Engineer: The target is a DUF4332 domain-containing protein from Mesotoga.

Target sequence: MQPSLVARASELREKEVSSDRKGLDSFLGHDRQVIDKLAQAGIIRTDQMIEAAFTPELGESLSQRTGIEIHKIIENLKLSDLSRLKEMKGVRARLYYEAGVDTLDNLSSWESEQLRLMLIYFVEKTGFEGTPPLPKEVSSTIEAARAIGRLVLY

Starting minibinder: PLTDEELERRAEELAEAGRRASSKEERDEIFAAMYRVGDAQHYAFRRRLRAEGASDEEQRRRIAALIREQLRRLQEVLLAQ

A model of the two together, with the target as the first chain:
């Protein structure tokens, strides 16, 4: 169990996570205090965030070590995992997360037309900054979510 | 003009109908009705927040939470298909 998990984490870091790195401070609406505490633990990028917390047990351990509330750990983990999709820049990742489309499995389950209508409704009614995504962006994002390998166990 | 309780009951009835719908045409009609009920819920909730004196920031935050729950309900209908 332990050796295969360590081997899996190393493999994922080197091949999938490292190719799609972003700063945790690149997400719209990030919490500076949380970002600073993560940085003190050596976690400043999305690949590091996933490596540190990709299982529930790791997430709890990180929460205890840093004093960060578990829901903030999970928030940064979810944003980091979503951002492995190329369309998911900091504003888009925040949009999907805030709308409740906060895991790749959730995103993969949607029909494109209905998801876009939901995101339009969300943006219009909440005043979310930015414009709703175009139909092709949404369909392409769902296809990417269905194709990408899973790294995080929620 | 429906009460909050009647609107929520209607939303639940529509979601159940959507989960059981047998055609895209029927589902699209049900989704349109669910959006209309959701919009009525949004309007009533916004009015209550203003009557309570909620700040603009608090209103935005609580409205966002309401809409997330409404859209979760819609997603559950889609997943039942």
């Amino acid at each position: 169990m332990q050796p295969s998990l360590v081997a899996r984490a190393s493999e994922l870091r080197e091949k999938e996570v490292s190719s799609d790195r972003k700063g945790l401070d690149s997400f719209l609406g990030h919490d500076r205090q949380v970002i600073d505490k993560l940085a003190q633990a050596g976690i400043i990028r999305t690949d590091q965030m996933i490596e540190a917390a990709f299982t529930p047990e790791l997430g709890e351990s990180l929460s205890q070590r840093t004093g960060i509330e578990i829901h903030k750990i999970i928030e940064n983990l979810k944003l980091s995992d979503l951002s492995r999709l190329k369309e998911m820049k900091g504003v888009r990742a925040r949009l999907y997360y805030e709308a409740g489309v906060d895991t790749l499995d959730n995103l993969s389950s949607w029909e494109s037309e209905q998801l876009r209508l939901m995101l339009i409704y969300f943006v219009e009614k909440t005043g979310f900054e930015g414009t709703p995504p175009l139909p092709k962006e949404v369909s392409s994002t769902i296809e990417a979510a269905r194709a990408i390998g899973r790294l995080v166990l929620y | 003009p429906l009460t909050d309780e009647e609107l929520e009951r209607r939303a639940e009835e529509l979601a159940e109908a959507g989960r059981r719908a047998s055609s895209k045409e029927e589902r699209d009609e049900i989704f349109a009705a669910m959006y209309r009920v959701g919009d009525a819920q949004h309007y009533a909730f916004r009015r209550r927040l203003r009557a309570e004196g909620a700040s603009d920031e608090e209103q935005r935050r609580r409205i966002a939470a309401l809409i997330r729950e409404q859209l979760r309900r819609l997603q559950e209908v889609l997943l039942a298909q």

Analyst: Every structure and every effect on binding discussed here is a computed prediction, not a measurement.

Engineer: What happens to the binder with leucine in place of His42, valine in place of Arg46 and glutamine in place of Ile67?

Analyst: A large predicted loss, so the starting design remains the incumbent. Ile67 rests against target Tyr121, Phe122, Lys125 and Thr126, while His42 and Arg46 only graze the target. The candidate cannot be placed reliably. A polar amide may suit that aromatic patch poorly, but the three mutations cannot be separated.

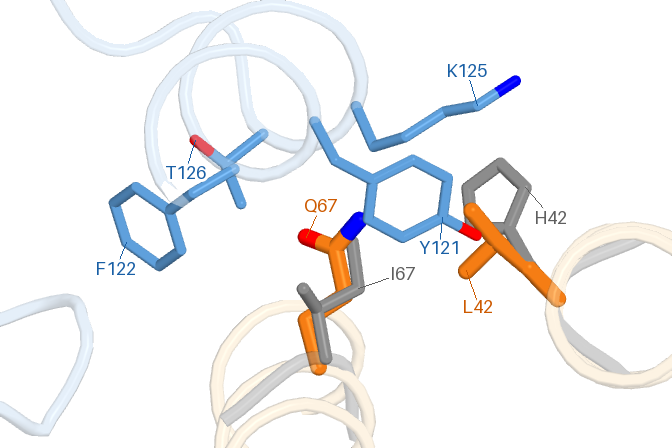
Glutamine in place of Ile67 and leucine in place of His42, overlaid on the earlier pose, with old side chains gray, new ones orange and target Tyr121, Phe122, Lys125 and Thr126 blue. Throughout, dashed lines are the polar contacts of just the one model drawn; the text goes by what most predictions agree on, which may be fewer bonds.

Engineer: And valine in place of Ile67?

Analyst: A large predicted gain, making this the incumbent. Valine, one carbon smaller, still meets target Tyr121, Phe122 and Thr126 but leaves Lys125. Binder Tyr35 and Gln70 now reach target Tyr121, so the shorter side chain may let its neighbors settle closer.

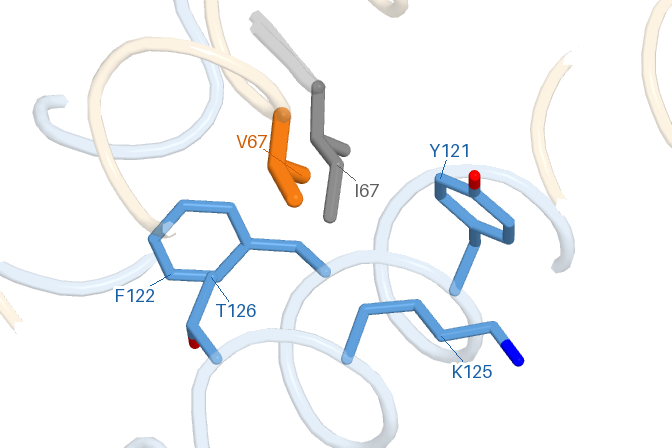
Valine in place of Ile67, beside target Tyr121, Phe122, Lys125 and Thr126.

Engineer: What about alanine in place of Arg68?

Analyst: Predicted binding is essentially unchanged, and the incumbent stays. The salt bridge to target Glu98 disappears, which suggests that this charge pair contributes little.

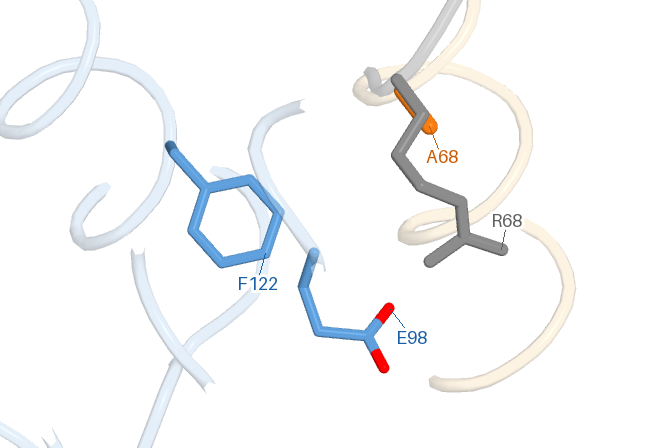
Alanine in place of Arg68, near target Glu98 and Phe122.

Engineer: Phenylalanine in place of Val67?

Analyst: That is predicted to be severely damaging. Valine fits against target Tyr121, Phe122 and Thr126, whereas this candidate has no dependable bound arrangement. The ring is probably too bulky, and valine stays.

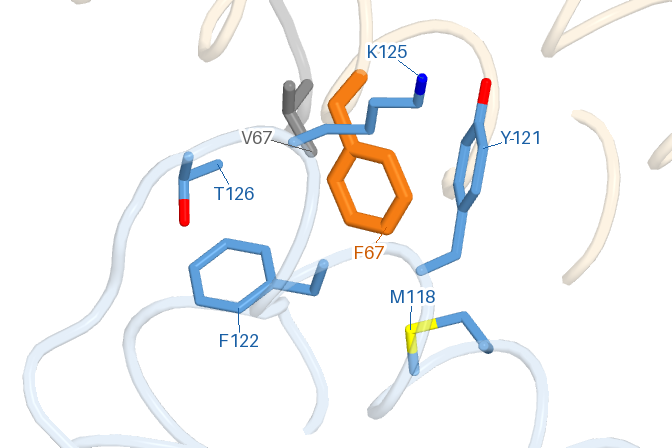
Phenylalanine in place of Val67, among target Met118, Tyr121, Phe122, Lys125 and Thr126.

Engineer: How about phenylalanine in place of Tyr35, with glutamine in place of Ile63?

Analyst: Predicted binding is reduced, and neither is kept. Phenylalanine adds target Leu117 and Met118 to the existing Tyr121 contact, while glutamine gives up isoleucine's faint touch on target Lys125 and Thr126. Either mutation could be responsible.

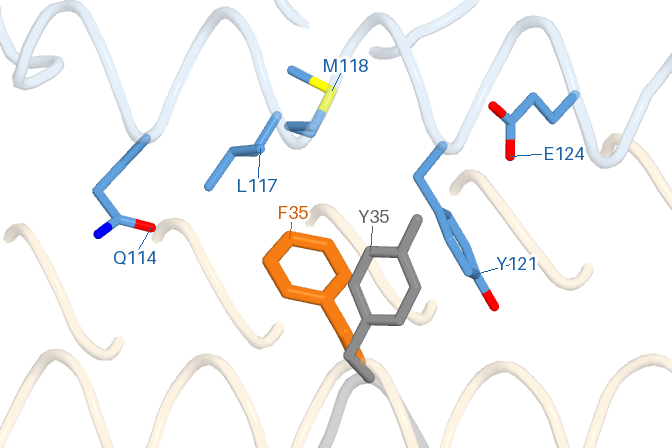
Phenylalanine in place of Tyr35, near target Leu117, Met118 and Tyr121.

Engineer: Methionine in place of Arg68?

Analyst: It is predicted to be tolerated, without displacing the incumbent. Methionine lies against target Glu98 and Ala99 but cannot form arginine's salt bridge, which again looks dispensable.

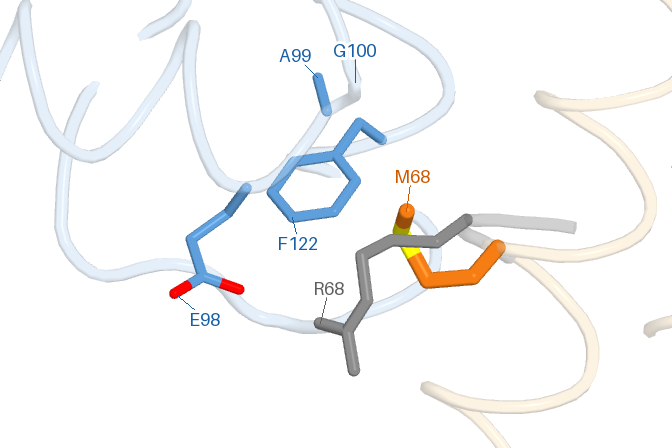
Methionine in place of Arg68, beside target Glu98, Ala99 and Gly100.

Engineer: What of valine in place of Tyr35, isoleucine in place of Leu78 and threonine in place of Leu79?

Analyst: A predicted loss, so the incumbent holds. Valine no longer reaches target Tyr121, and threonine loses leucine's packing against target Ser109 and Trp110. Isoleucine preserves the contacts with target Trp110 and Gln114, so the two shortened side chains are the likelier causes.

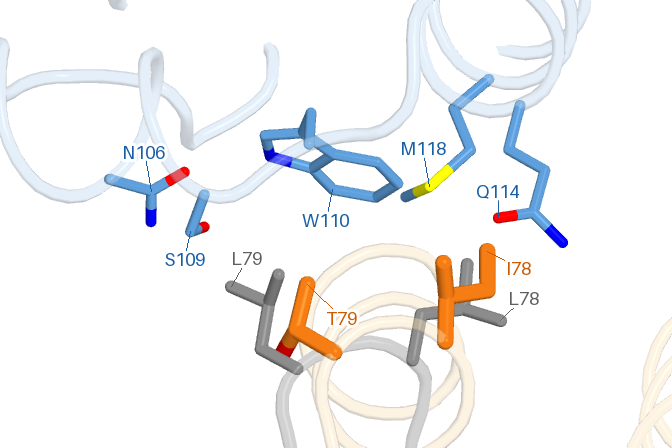
Isoleucine in place of Leu78 and threonine in place of Leu79, near target Ser109, Trp110 and Gln114.

Engineer: Glutamate in place of His42?

Analyst: This mutation is predicted to be damaging and is dropped. Histidine lies along target Lys125 and hydrogen-bonds to its backbone, while glutamate hardly reaches it. An opposite charge near the lysine apparently cannot replace that fit.

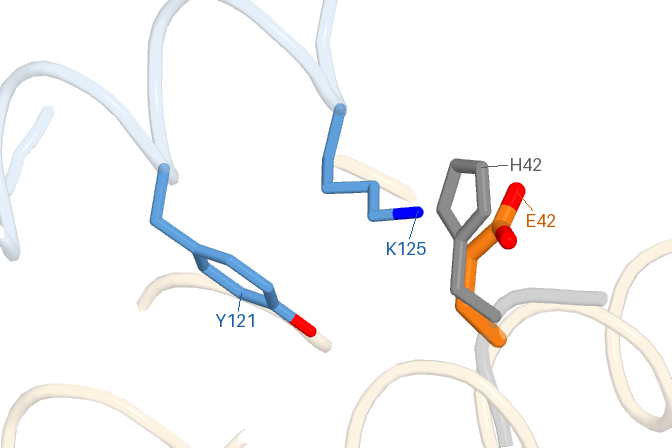
Glutamate in place of His42, with target Tyr121 and Lys125.

Engineer: And histidine in place of Ile63?

Analyst: Predicted binding is sharply reduced, so isoleucine stays. It only brushes target Lys125 and Thr126, whereas histidine presses against Thr126, and binder Gln70 loses its packing with target Tyr121. These small shifts do not explain so large an effect.

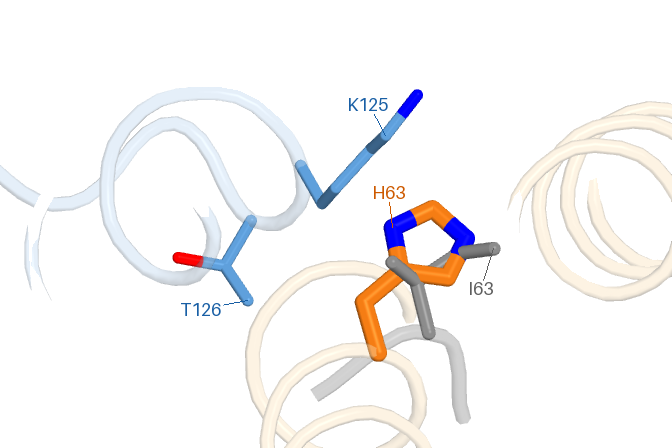
Histidine in place of Ile63, beside target Lys125 and Thr126.

Engineer: What does leucine in place of Tyr35 do?

Analyst: It brings a predicted gain and becomes the incumbent. Both side chains rest on target Tyr121. Elsewhere, binder Lys24 forms a salt bridge with target Glu111, and binder Asp28 hydrogen-bonds to target Gln114, though it also nears the like charge of Glu111. Binder Gln70 and Leu78 lose some packing, so the contacts offer no clear explanation.

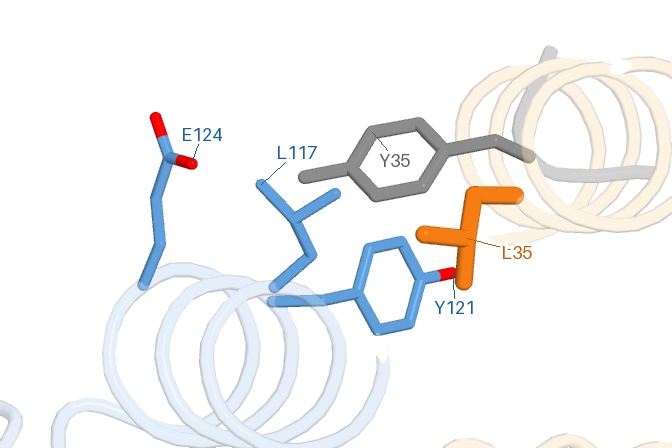
Leucine in place of Tyr35, near target Leu117, Tyr121 and Glu124.

Engineer: Tyrosine in place of Gly18, together with methionine in place of Gly38?

Analyst: The pair is predicted to be advantageous and is carried forward. Tyr18 hydrogen-bonds to target Gln114, where glycine makes no lasting contact. Met38 keeps the backbone hydrogen bond to target Tyr121 and adds packing against it. The recent contacts of binder Lys24 and Asp28 vanish. Both new side chains plausibly fill unused space, though neither can be credited alone.

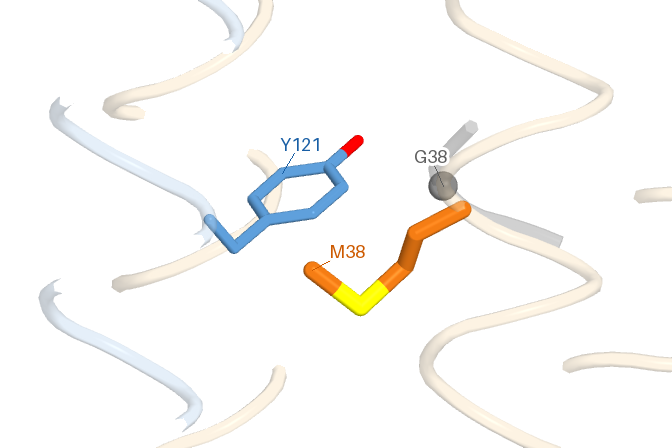
Methionine in place of Gly38, beside target Tyr121.

Engineer: How does a candidate fare with isoleucine in place of Phe31, tyrosine in place of Leu35 and arginine in place of Ala64?

Analyst: Predicted binding is improved, and all three join the incumbent. Alanine scarcely reaches target Thr126, but arginine lies along Phe122 and Thr126 and forms a salt bridge with target Glu98. Leu35 has only glancing contacts by now, while tyrosine covers target Leu117 and Tyr121 and hydrogen-bonds to the Met118 backbone. Position 31 keeps target Gln114 and loses Leu117. The gain belongs to the set, so it does not show that tyrosine now beats leucine.

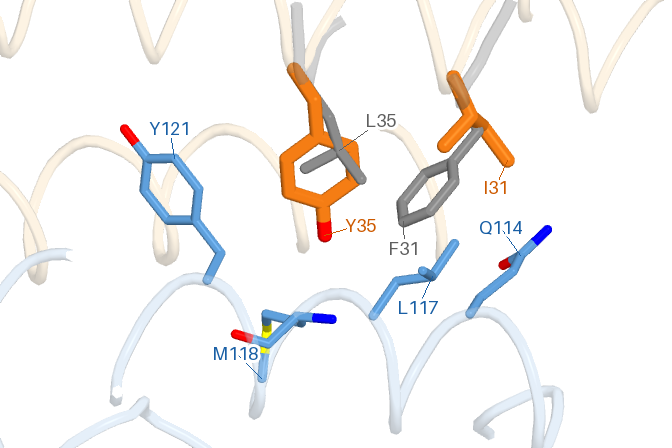
Tyrosine in place of Leu35 and isoleucine in place of Phe31, with target Gln114, Leu117, Met118 and Tyr121.

Engineer: Glutamine in place of Met38, plus alanine in place of Ile63?

Analyst: A predicted loss, and both are set aside. Glutamine still touches target Tyr121 but lacks the backbone hydrogen bond, and alanine loses isoleucine's marginal contact with target Lys125. Binder His42 also loses its hydrogen bond, and Val67 leaves target Tyr121 and Phe122, suggesting a looser fit around those rings.

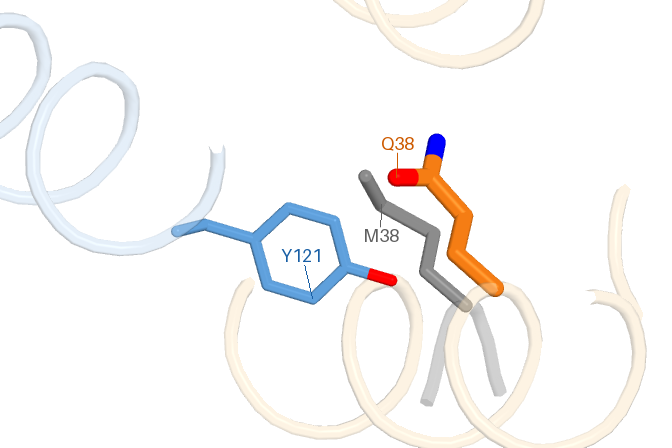
Glutamine in place of Met38, next to target Tyr121.

Engineer: What about histidine in place of Arg64 and tryptophan in place of Leu71?

Analyst: Together they are predicted to be highly damaging, so the incumbent stands. Leucine nestles among target Ala99, Met118, Tyr121 and Phe122. Tryptophan leaves the last two for target Gly100, Val101 and Trp110, perhaps because it cannot fit the same space. Histidine hydrogen-bonds to target Glu98, but the salt bridges from binder positions 24, 64 and 68 are gone.

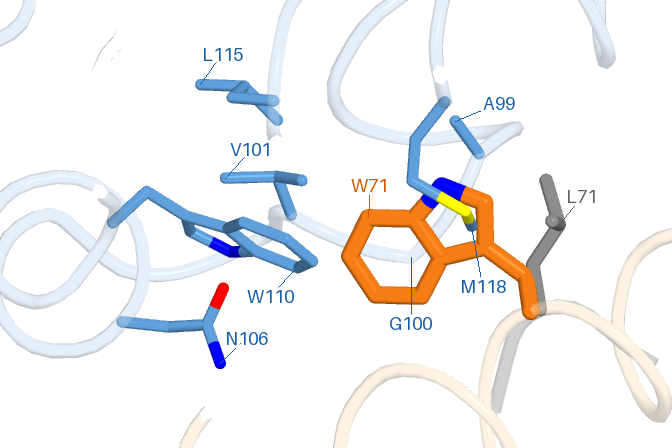
Tryptophan in place of Leu71, among target Ala99, Gly100, Val101, Trp110 and Met118.

Engineer: Leucine in place of Tyr35, with isoleucine in place of Leu71?

Analyst: Predicted binding is about the same, and the incumbent is retained. Isoleucine keeps target Met118 and Phe122, exchanging Ala99 and Tyr121 for Trp110. Leu35 meets target Met118 and Tyr121 without tyrosine's hydrogen bond. Comparable hydrophobic packing seems sufficient at both positions.

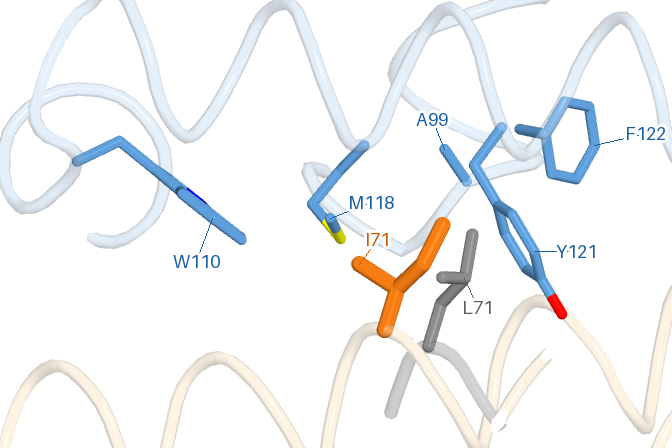
Isoleucine in place of Leu71, among target Ala99, Trp110, Met118, Tyr121 and Phe122.

Engineer: And tyrosine in place of Leu71?

Analyst: A large predicted loss, so leucine stays. Tyrosine holds target Ala99 and Met118 but loses Tyr121 and Phe122, and binder His42 no longer bonds to the backbone of target Lys125. This single mutation supports the inference that a large ring fits poorly here.

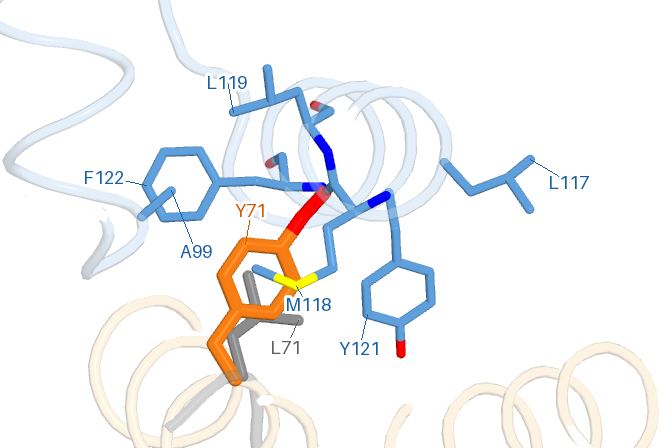
Tyrosine in place of Leu71, near target Ala99, Met118, Tyr121 and Phe122.

Engineer: Tyrosine in place of Arg64?

Analyst: That is predicted to be tolerated, with no advantage, and arginine remains. Tyrosine covers the same target Phe122 and Thr126 and replaces the salt bridge to Glu98 with a hydrogen bond. Reach and packing may matter more here than charge.

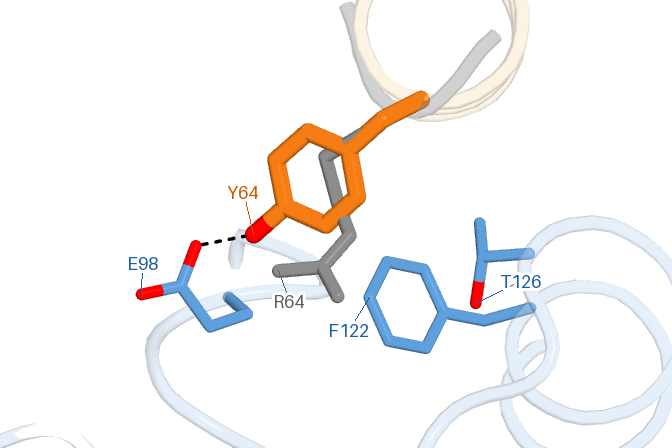
Tyrosine in place of Arg64, beside target Glu98, Phe122 and Thr126.

Engineer: What follows from leucine in place of Tyr35, alanine in place of Leu71 and arginine in place of Leu79?

Analyst: Predicted binding is greatly reduced, and none is kept. Ala71 retains only target Met118, Arg79 loses leucine's contact with target Trp110, and Leu35 keeps only target Tyr121. Since other candidates accommodate Leu35, lost hydrophobic packing at 71 or 79 is the more probable cause.

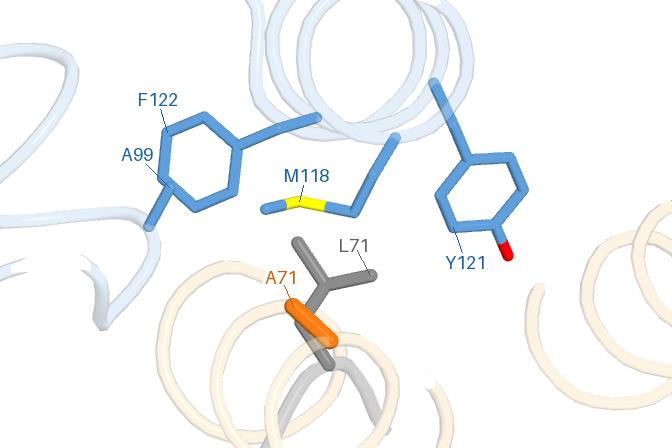
Alanine in place of Leu71, with target Ala99, Met118, Tyr121 and Phe122.

Engineer: Tryptophan in place of Ile63?

Analyst: A predicted loss, leaving the incumbent in place. Tryptophan hydrogen-bonds to the backbone of target Lys125, a residue isoleucine only skims. However, binder Tyr35, Met38 and His42 lose their hydrogen bonds to the target, so the ring may disturb the surrounding fit.

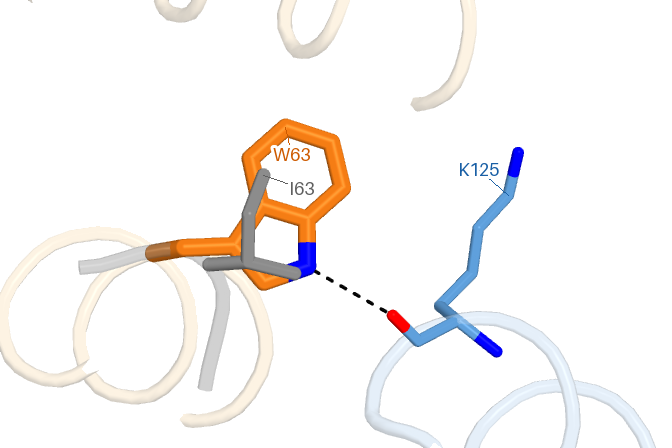
Tryptophan in place of Ile63, next to target Lys125.

Engineer: Which design is best overall?

Analyst: The incumbent, with a large predicted gain over the start. It carries tyrosine in place of Gly18, isoleucine in place of Phe31, methionine in place of Gly38, arginine in place of Ala64 and valine in place of Ile67, and its interface is modelled with confidence.

Its sequence: PLTDEELERRAEELAEAYRRASSKEERDEIIAAMYRVMDAQHYAFRRRLRAEGASDEEQRRRIRALVREQLRRLQEVLLAQ

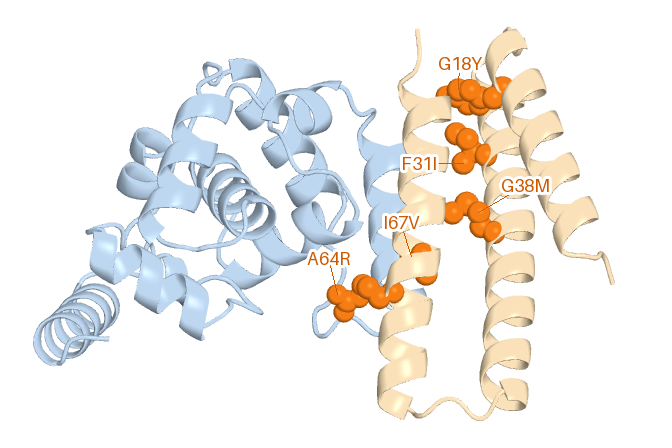
The whole final complex, with the target pale blue, the binder pale orange and side chains that differ from the start as orange spheres.

Engineer: What does this target want from a binder?

Analyst: The predictions favor closely sized aliphatic side chains against target Met118, Tyr121 and Phe122. That means valine at binder position 67 and leucine, or possibly isoleucine, at 71, with aromatic rings avoided at both.

Around that core, they favor tyrosine or leucine at 35 against target Tyr121, and histidine over glutamate at 42, by target Lys125. Binder Tyr18 and Met38 are favored as a pair, reaching target Gln114 and Tyr121. Position 64 accepts arginine or tyrosine, each long enough to span target Glu98, Phe122 and Thr126, while the charge at 68 appears optional.

Binder Gln75, Leu78 and Leu79 cover target Trp110, and polar replacements at 79 appear only in combinations with a predicted loss. The predictions also favor leaving binder Ile63 alone: although it hardly meets the target, every candidate that replaces it has reduced predicted binding.